The target is a sporulation initiation phosphotransferase B C-terminal domain-containing protein from Jeotgalibacillus: MKEKIGALDLLQHSRHDWMNRLQIIKGNLELANVERAREVIEEIVIEMRQEAQLSALGVPHLSEWLLTYNWVRRARLMVKFEVLTDGRLPIEMDPTLYEWLKGVVDKLEQSVCDGVDNELYFIMEIDQEQSAFHVTIEYEGGELKDSPKNWLKDINCKRVEPALTWYGSTSTQFAVKASFELFPVSR

The starting design is a 65-residue minibinder: SDALSRKLLDVILDILAELDMDDPDGSALYLEARSAIRNPDSEDRVRRLREVLAAVEQMAREAAQ

Modelled complex:
Amino acid sequence: MKEKIGALDLLQHSRHDWMNRLQIIKGNLELANVERAREVIEEIVIEMRQEAQLSALGVPHLSEWLLTYNWVRRARLMVKFEVLTDGRLPIEMDPTLYEWLKGVVDKLEQSVCDGVDNELYFIMEIDQEQSAFHVTIEYEGGELKDSPKNWLKDINCKRVEPALTWYGSTSTQFAVKASFELFPVSR
Amino acid sequence: SDALSRKLLDVILDILAELDMDDPDGSALYLEARSAIRNPDSEDRVRRLREVLAAVEQMAREAAQ
Repeated sequence: MKEKIGALDLLQHSRHDWMNRLQIIKGNLELANVERAREVIEEIVIEMRQEAQLSALGVPHLSEWLLTYNWVRRARLMVKFEVLTDGRLPIEMDPTLYEWLKGVVDKLEQSVCDGVDNELYFIMEIDQEQSAFHVTIEYEGGELKDSPKNWLKDINCKRVEPALTWYGSTSTQFAVKASFELFPVSR
Repeated sequence: SDALSRKLLDVILDILAELDMDDPDGSALYLEARSAIRNPDSEDRVRRLREVLAAVEQMAREAAQ
């Protein structure tokens, strides 16, 4: 959307996020809950590694959007991600991936209910053998107003229609893999 | 190891995709497979994935009846 989040706004969000993390660690240490403090530190290390892998994919609009989604949208939806492979995507894929994944989030935000924890997970993988980039989409939360099988096929149909592989879908949970073709590197 | 774990996961996911079940049992097996693959203990990871594979295979056999 209007990605008009300035550098000062991003630094402010990052600072507040770190202060919250540090206060949780400090509080547990003050209560002598050393194991809990260690667990929080380990969670942060894992998160930082995932952020670095996402940033290294070479898709800056998608990466910036995912890294900042939970900061700027106090939405009813928590968006998380995991990157399973190292490697870079062609920069030309950035607009397509950004628009399509944002379309998924926009539609899902219309379908979720307030008052429950709604989580969306993007699992990203470069598949060199099939020359594809896979994004597995996992939702778990409250009851959805519309089945994703009804609306996923309609997202951004002018740009791309990734191949969809459904693993399952209920009113409160679904998992589907979207497969995008990589550009040929050379012939 | 990691290669065996990935192969187990791929087979599980292929069976789940063929079944394409819209019920809680299939969704729970998918989530367990995803949780298991993230387990850093290689022996426990493989054990958990084999258990999921057996359950998914049973579901597939029952669906074929």

The site lies mostly on the target's β-strands. From the binder's first helix, L13 and A17 rest against target Y167. In the following loop, D20 and D22 form salt bridges with target K149, while M21 makes a backbone hydrogen bond with target S169. Along the second helix, S27 and L31 meet target Q173, Y30 and R34 converge on target E138, and R38 pairs with target E82.

All structures and binding outcomes here are computed predictions, with no experiments behind them. Each candidate carries a binder mutation and is compared with the parent sequence, meaning the best design up to that point.

The S27→T variant is predicted to keep about the same affinity, so the parent stays. Serine hydrogen-bonds to target Q173. Threonine still touches Q173, adds packing against target G168 and bonds to the backbone of target S169 instead, apparently an even trade in this setting.

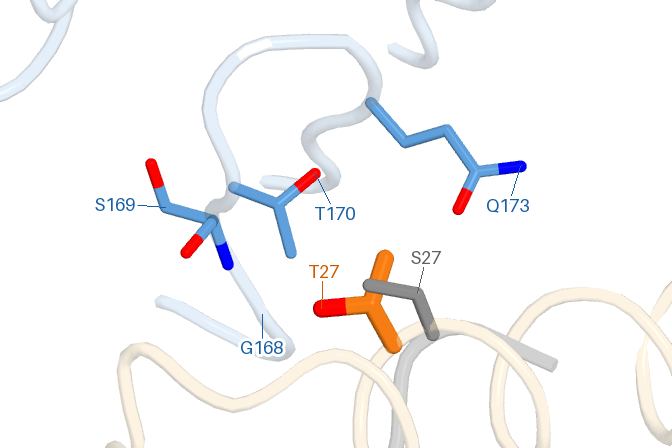
S27→T near target G168, S169, T170 and Q173, with the old side chain in gray, the new one in orange and target residues in blue. The close-ups each come from a single predicted structure, whose polar contacts are dashed; some don't hold up in repeat predictions, and the text doesn't count them.

With Y30→F, the binder is expected to be a far looser partner. Tyrosine lies against target E138, Y167 and A175 and hydrogen-bonds to E138. Phenylalanine keeps the ring but lacks the hydroxyl, and the variant has no reliable modelled binding position. That suggests the hydrogen bond helps anchor the second helix.

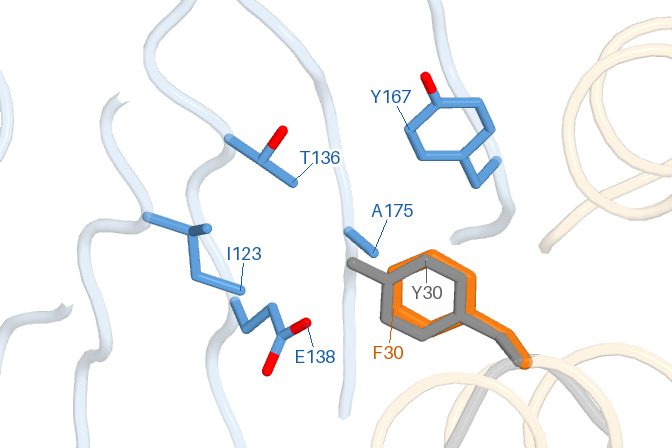
Y30→F overlaid on the parent's pose, with target I123, T136, E138, Y167 and A175.

Against the parent sequence, D20→E wins on predicted affinity by a wide margin and is carried forward. The longer glutamate gives up aspartate's salt bridge to target K149 and finds no lasting contact of its own. Meanwhile, binder D22 gains a hydrogen bond to the backbone of target S169, and binder L31 eases off target Q173. The loop may settle more favorably, but these contacts do not readily explain so large a gain.

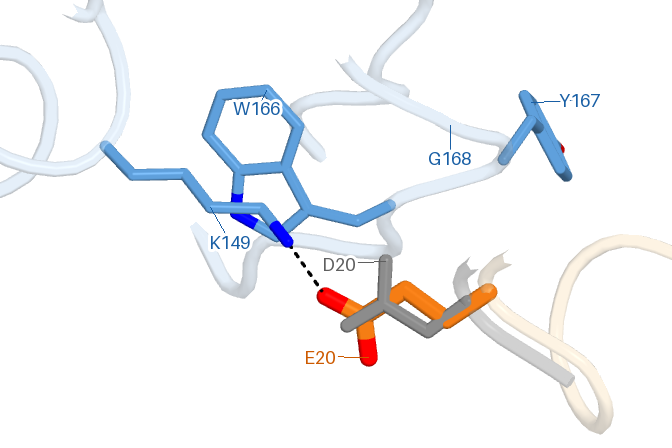
D20→E beside target K149, W166, Y167 and G168.

The L31→Y candidate is predicted to lose a great deal of affinity. Leucine only grazes target E140 and Q173, whereas tyrosine presses against target E138 and Q173 and hydrogen-bonds to the target backbone at Y139 and F174. In the binder loop, M21 gains a backbone bond to target S169 as D22 loses its hold there. Possibly the new bonds do not repay the cost of taking the hydroxyl out of water. A richer set of contacts need not mean a better interface.

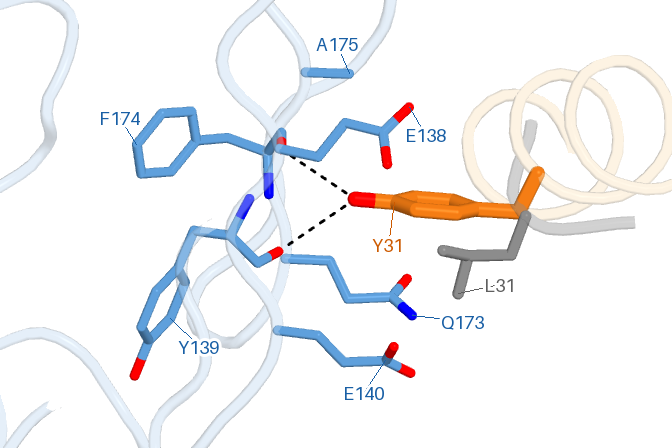
L31→Y among target E138, Y139, E140, Q173, F174 and A175.

Putting P24→S into the binder makes it a much looser partner in the prediction. Both residues, at the start of the second helix, merely brush target T170. Binder L31 regains packing with target Q173, while binder D22 loses packing with target S169. Since proline restricts the backbone, its likely contribution is to hold the junction of loop and helix in shape.

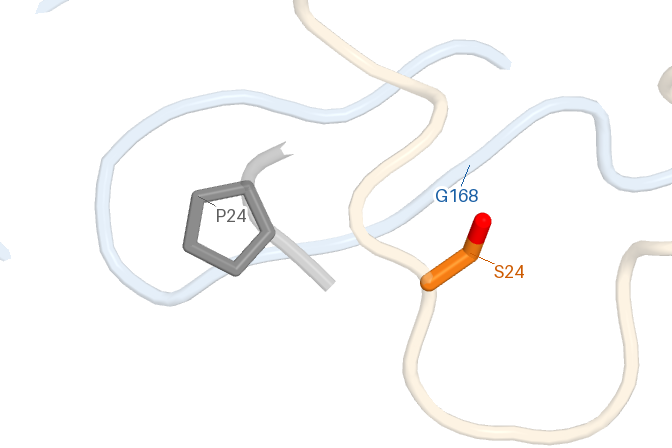
P24→S near target G168, with the parent overlaid on the variant's pose.

Compared with the parent, R34→K loses heavily on computed affinity. Arginine lies against target I123 and forms a salt bridge with target E138. Lysine keeps the charge, yet no dependable bound arrangement emerges. The site probably needs arginine's reach or its broad, flat guanidinium group.

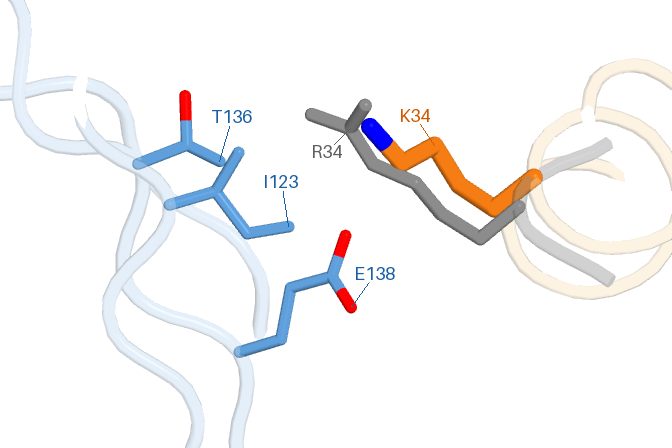
R34→K with target I123, T136 and E138.

The D22→H variant is expected to lose much of its affinity. Aspartate pairs with target K149 while touching target S169 and bonding to its backbone. With histidine, the binder's placement becomes uncertain. A bulkier, mostly neutral ring is presumably a poor substitute for a compact negative charge beside lysine.

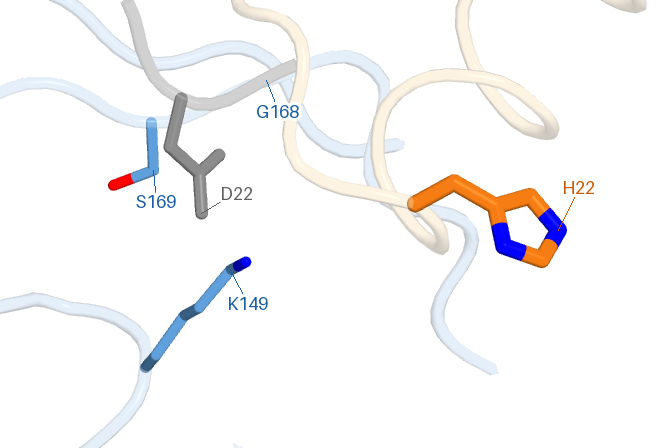
D22→H overlaid on the parent's pose, with target K149, G168 and S169.

If L16→V is introduced, the target is predicted to find the binder a looser partner. Leucine only skims target W166 and Y167, and valine actually makes firmer contact with Y167, so the contacts do not explain the loss. Valine's branching close to the backbone suits helices less well, which may unsettle the first helix.

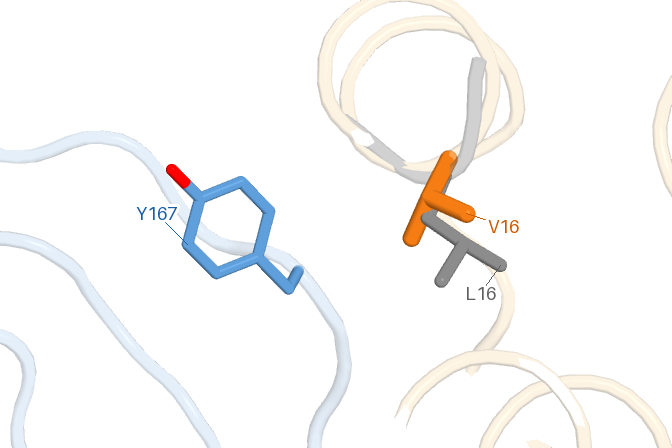
L16→V next to target Y167.

Against the parent sequence, M21→P loses on modelled affinity. Methionine sits lightly beside target Y167, G168 and S169. Proline nestles against target K149, W166 and G168 and makes a backbone bond with S169, and binder L31 regains contact with target Q173. However, binder D22 lets go of S169, and binder S27 loses its hydrogen bond to Q173. In this parent, those losses seem to outweigh the gains.

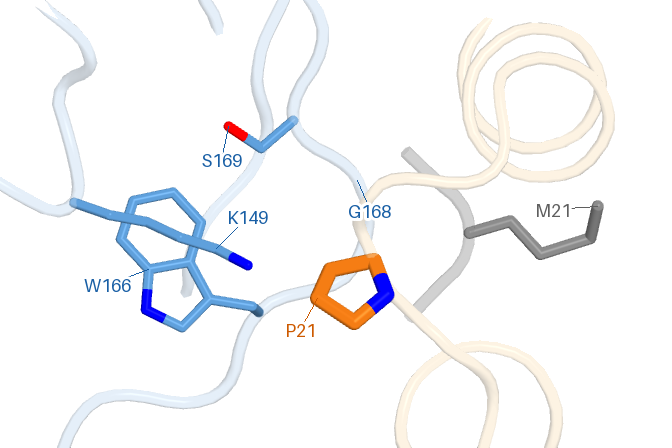
M21→P with target K149, W166, G168 and S169.

The A17→V candidate is predicted to suffer a large drop in affinity. Alanine's methyl group sits directly against target Y167, and with valine the binder cannot be placed with confidence. There is probably too little room for a branched side chain where the first helix meets this ring.

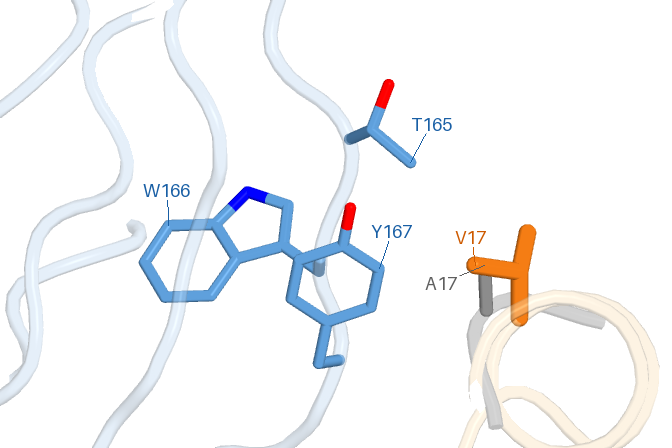
A17→V facing target T165, W166 and Y167.

With L31→F, the binder is expected to be a tighter partner, and the parent becomes D20→E + L31→F. Where leucine hardly reaches the surface, phenylalanine spreads across target E138, E140, Q173, F174 and A175, although binder D22 loses its contacts with target S169. Tyrosine fares badly in the same parent and differs only by its hydroxyl, so this patch appears to welcome an aromatic ring without a polar tip.

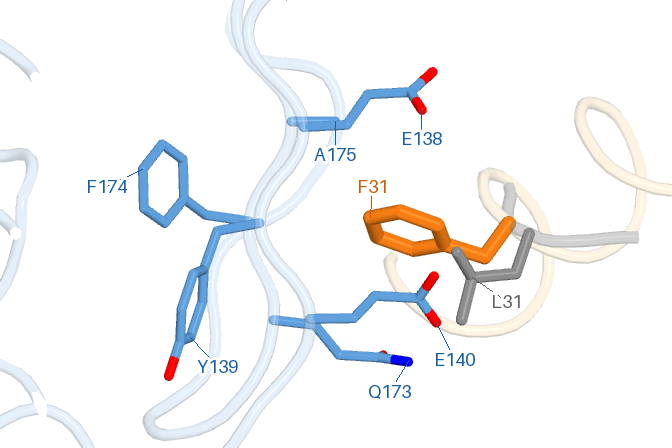
L31→F among target E138, Y139, E140, Q173, F174 and A175.

Set against this parent, L16→R falls far behind on predicted affinity. Leucine has only glancing contact with target W166 and Y167, yet arginine leaves no trustworthy bound pose. Together with the valine result, this suggests that leucine's shape and nonpolar character support the binder's own structure.

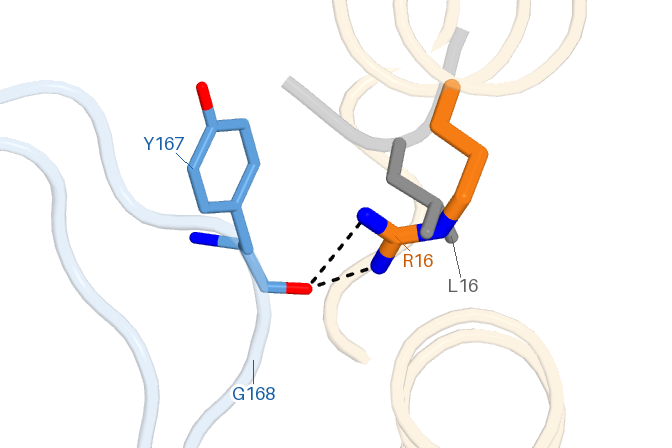
L16→R near target Y167 and G168.

The S27→T mutation, now made on D20→E + L31→F, is predicted to gain affinity and is kept. Serine here offers just a hydrogen bond to target Q173. Threonine bonds to the backbone of target S169 and fits against target G168, T170 and Q173. The T170 contact is absent from the earlier threonine candidate, and the serine being replaced no longer packs against Q173, which may be why the extra methyl group now pays.

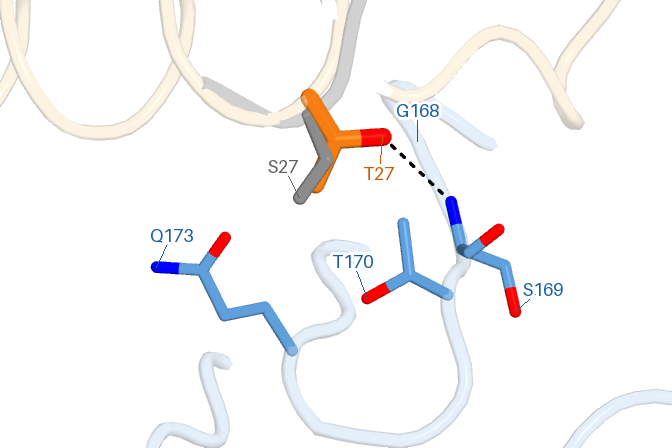
S27→T beside target G168, S169, T170 and Q173.

Building in R34→L gives a far looser partner, according to the prediction. Leucine still touches target E138 but loses arginine's salt bridge to it, along with the packing against target I123. With lysine also faring poorly, the position seems to need arginine's charge and shape together.

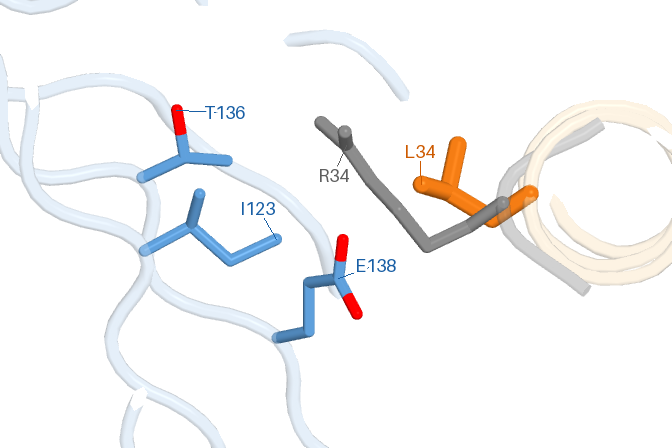
R34→L with target I123, T136 and E138.

Against the D20→E + S27→T + L31→F parent, M21→P wins on computed affinity and is retained. As before, proline replaces methionine's faint contacts with packing against target K149, W166 and G168 and a backbone bond to target S169. This time nothing is lost elsewhere, because the contacts it previously displaced at binder positions 22 and 27 are already gone. That may explain the reversal, though the comparison cannot separate the roles of S27→T and L31→F.

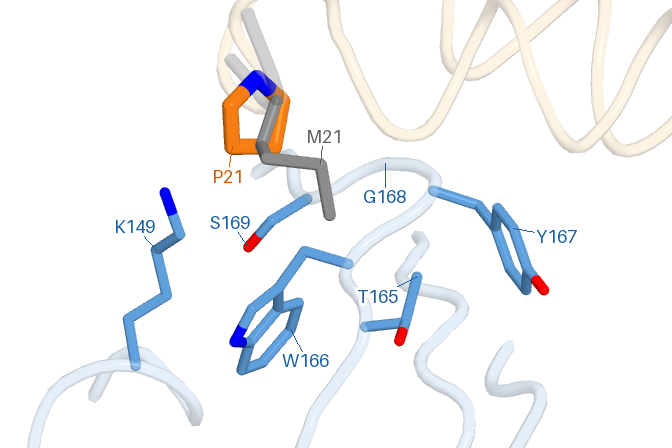
M21→P with target K149, T165, W166, Y167, G168 and S169.

The best design of the series is D20→E + M21→P + S27→T + L31→F, with a confidently modelled interface and far better predicted binding than the start: SDALSRKLLDVILDILAELEPDDPDGTALYFEARSAIRNPDSEDRVRRLREVLAAVEQMAREAAQ

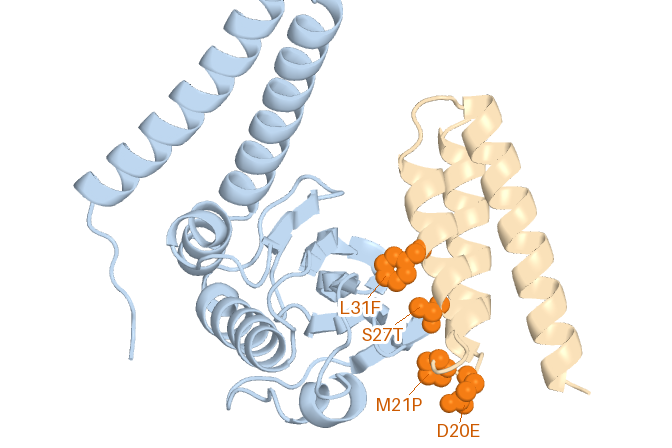
The whole final complex, with the target in pale blue, the binder in pale orange and side chains that differ from the start as orange spheres.

For this target, the predictions favor a second helix built around target E138: a hydrogen-bonding tyrosine at binder position 30, a plain phenylalanine ring at 31 and arginine at 34, with R38 bridging to target E82 and E138. On the first helix, L13 and a small alanine at 17 cover target Y167. Between the helices, aspartate at 22 pairs with target K149. Threonine at 27 and proline at 21 fit around target G168 and S169, but their benefit appears only in parents already carrying other mutations. Binder L16, E20 and P24 are also preferred, despite little direct contact.

The predictions argue against removing the hydroxyl at binder position 30 or adding one to the ring at 31, crowding position 17, neutralizing 22, and substituting lysine or leucine at 34. They favor added packing where it costs the neighboring interactions little.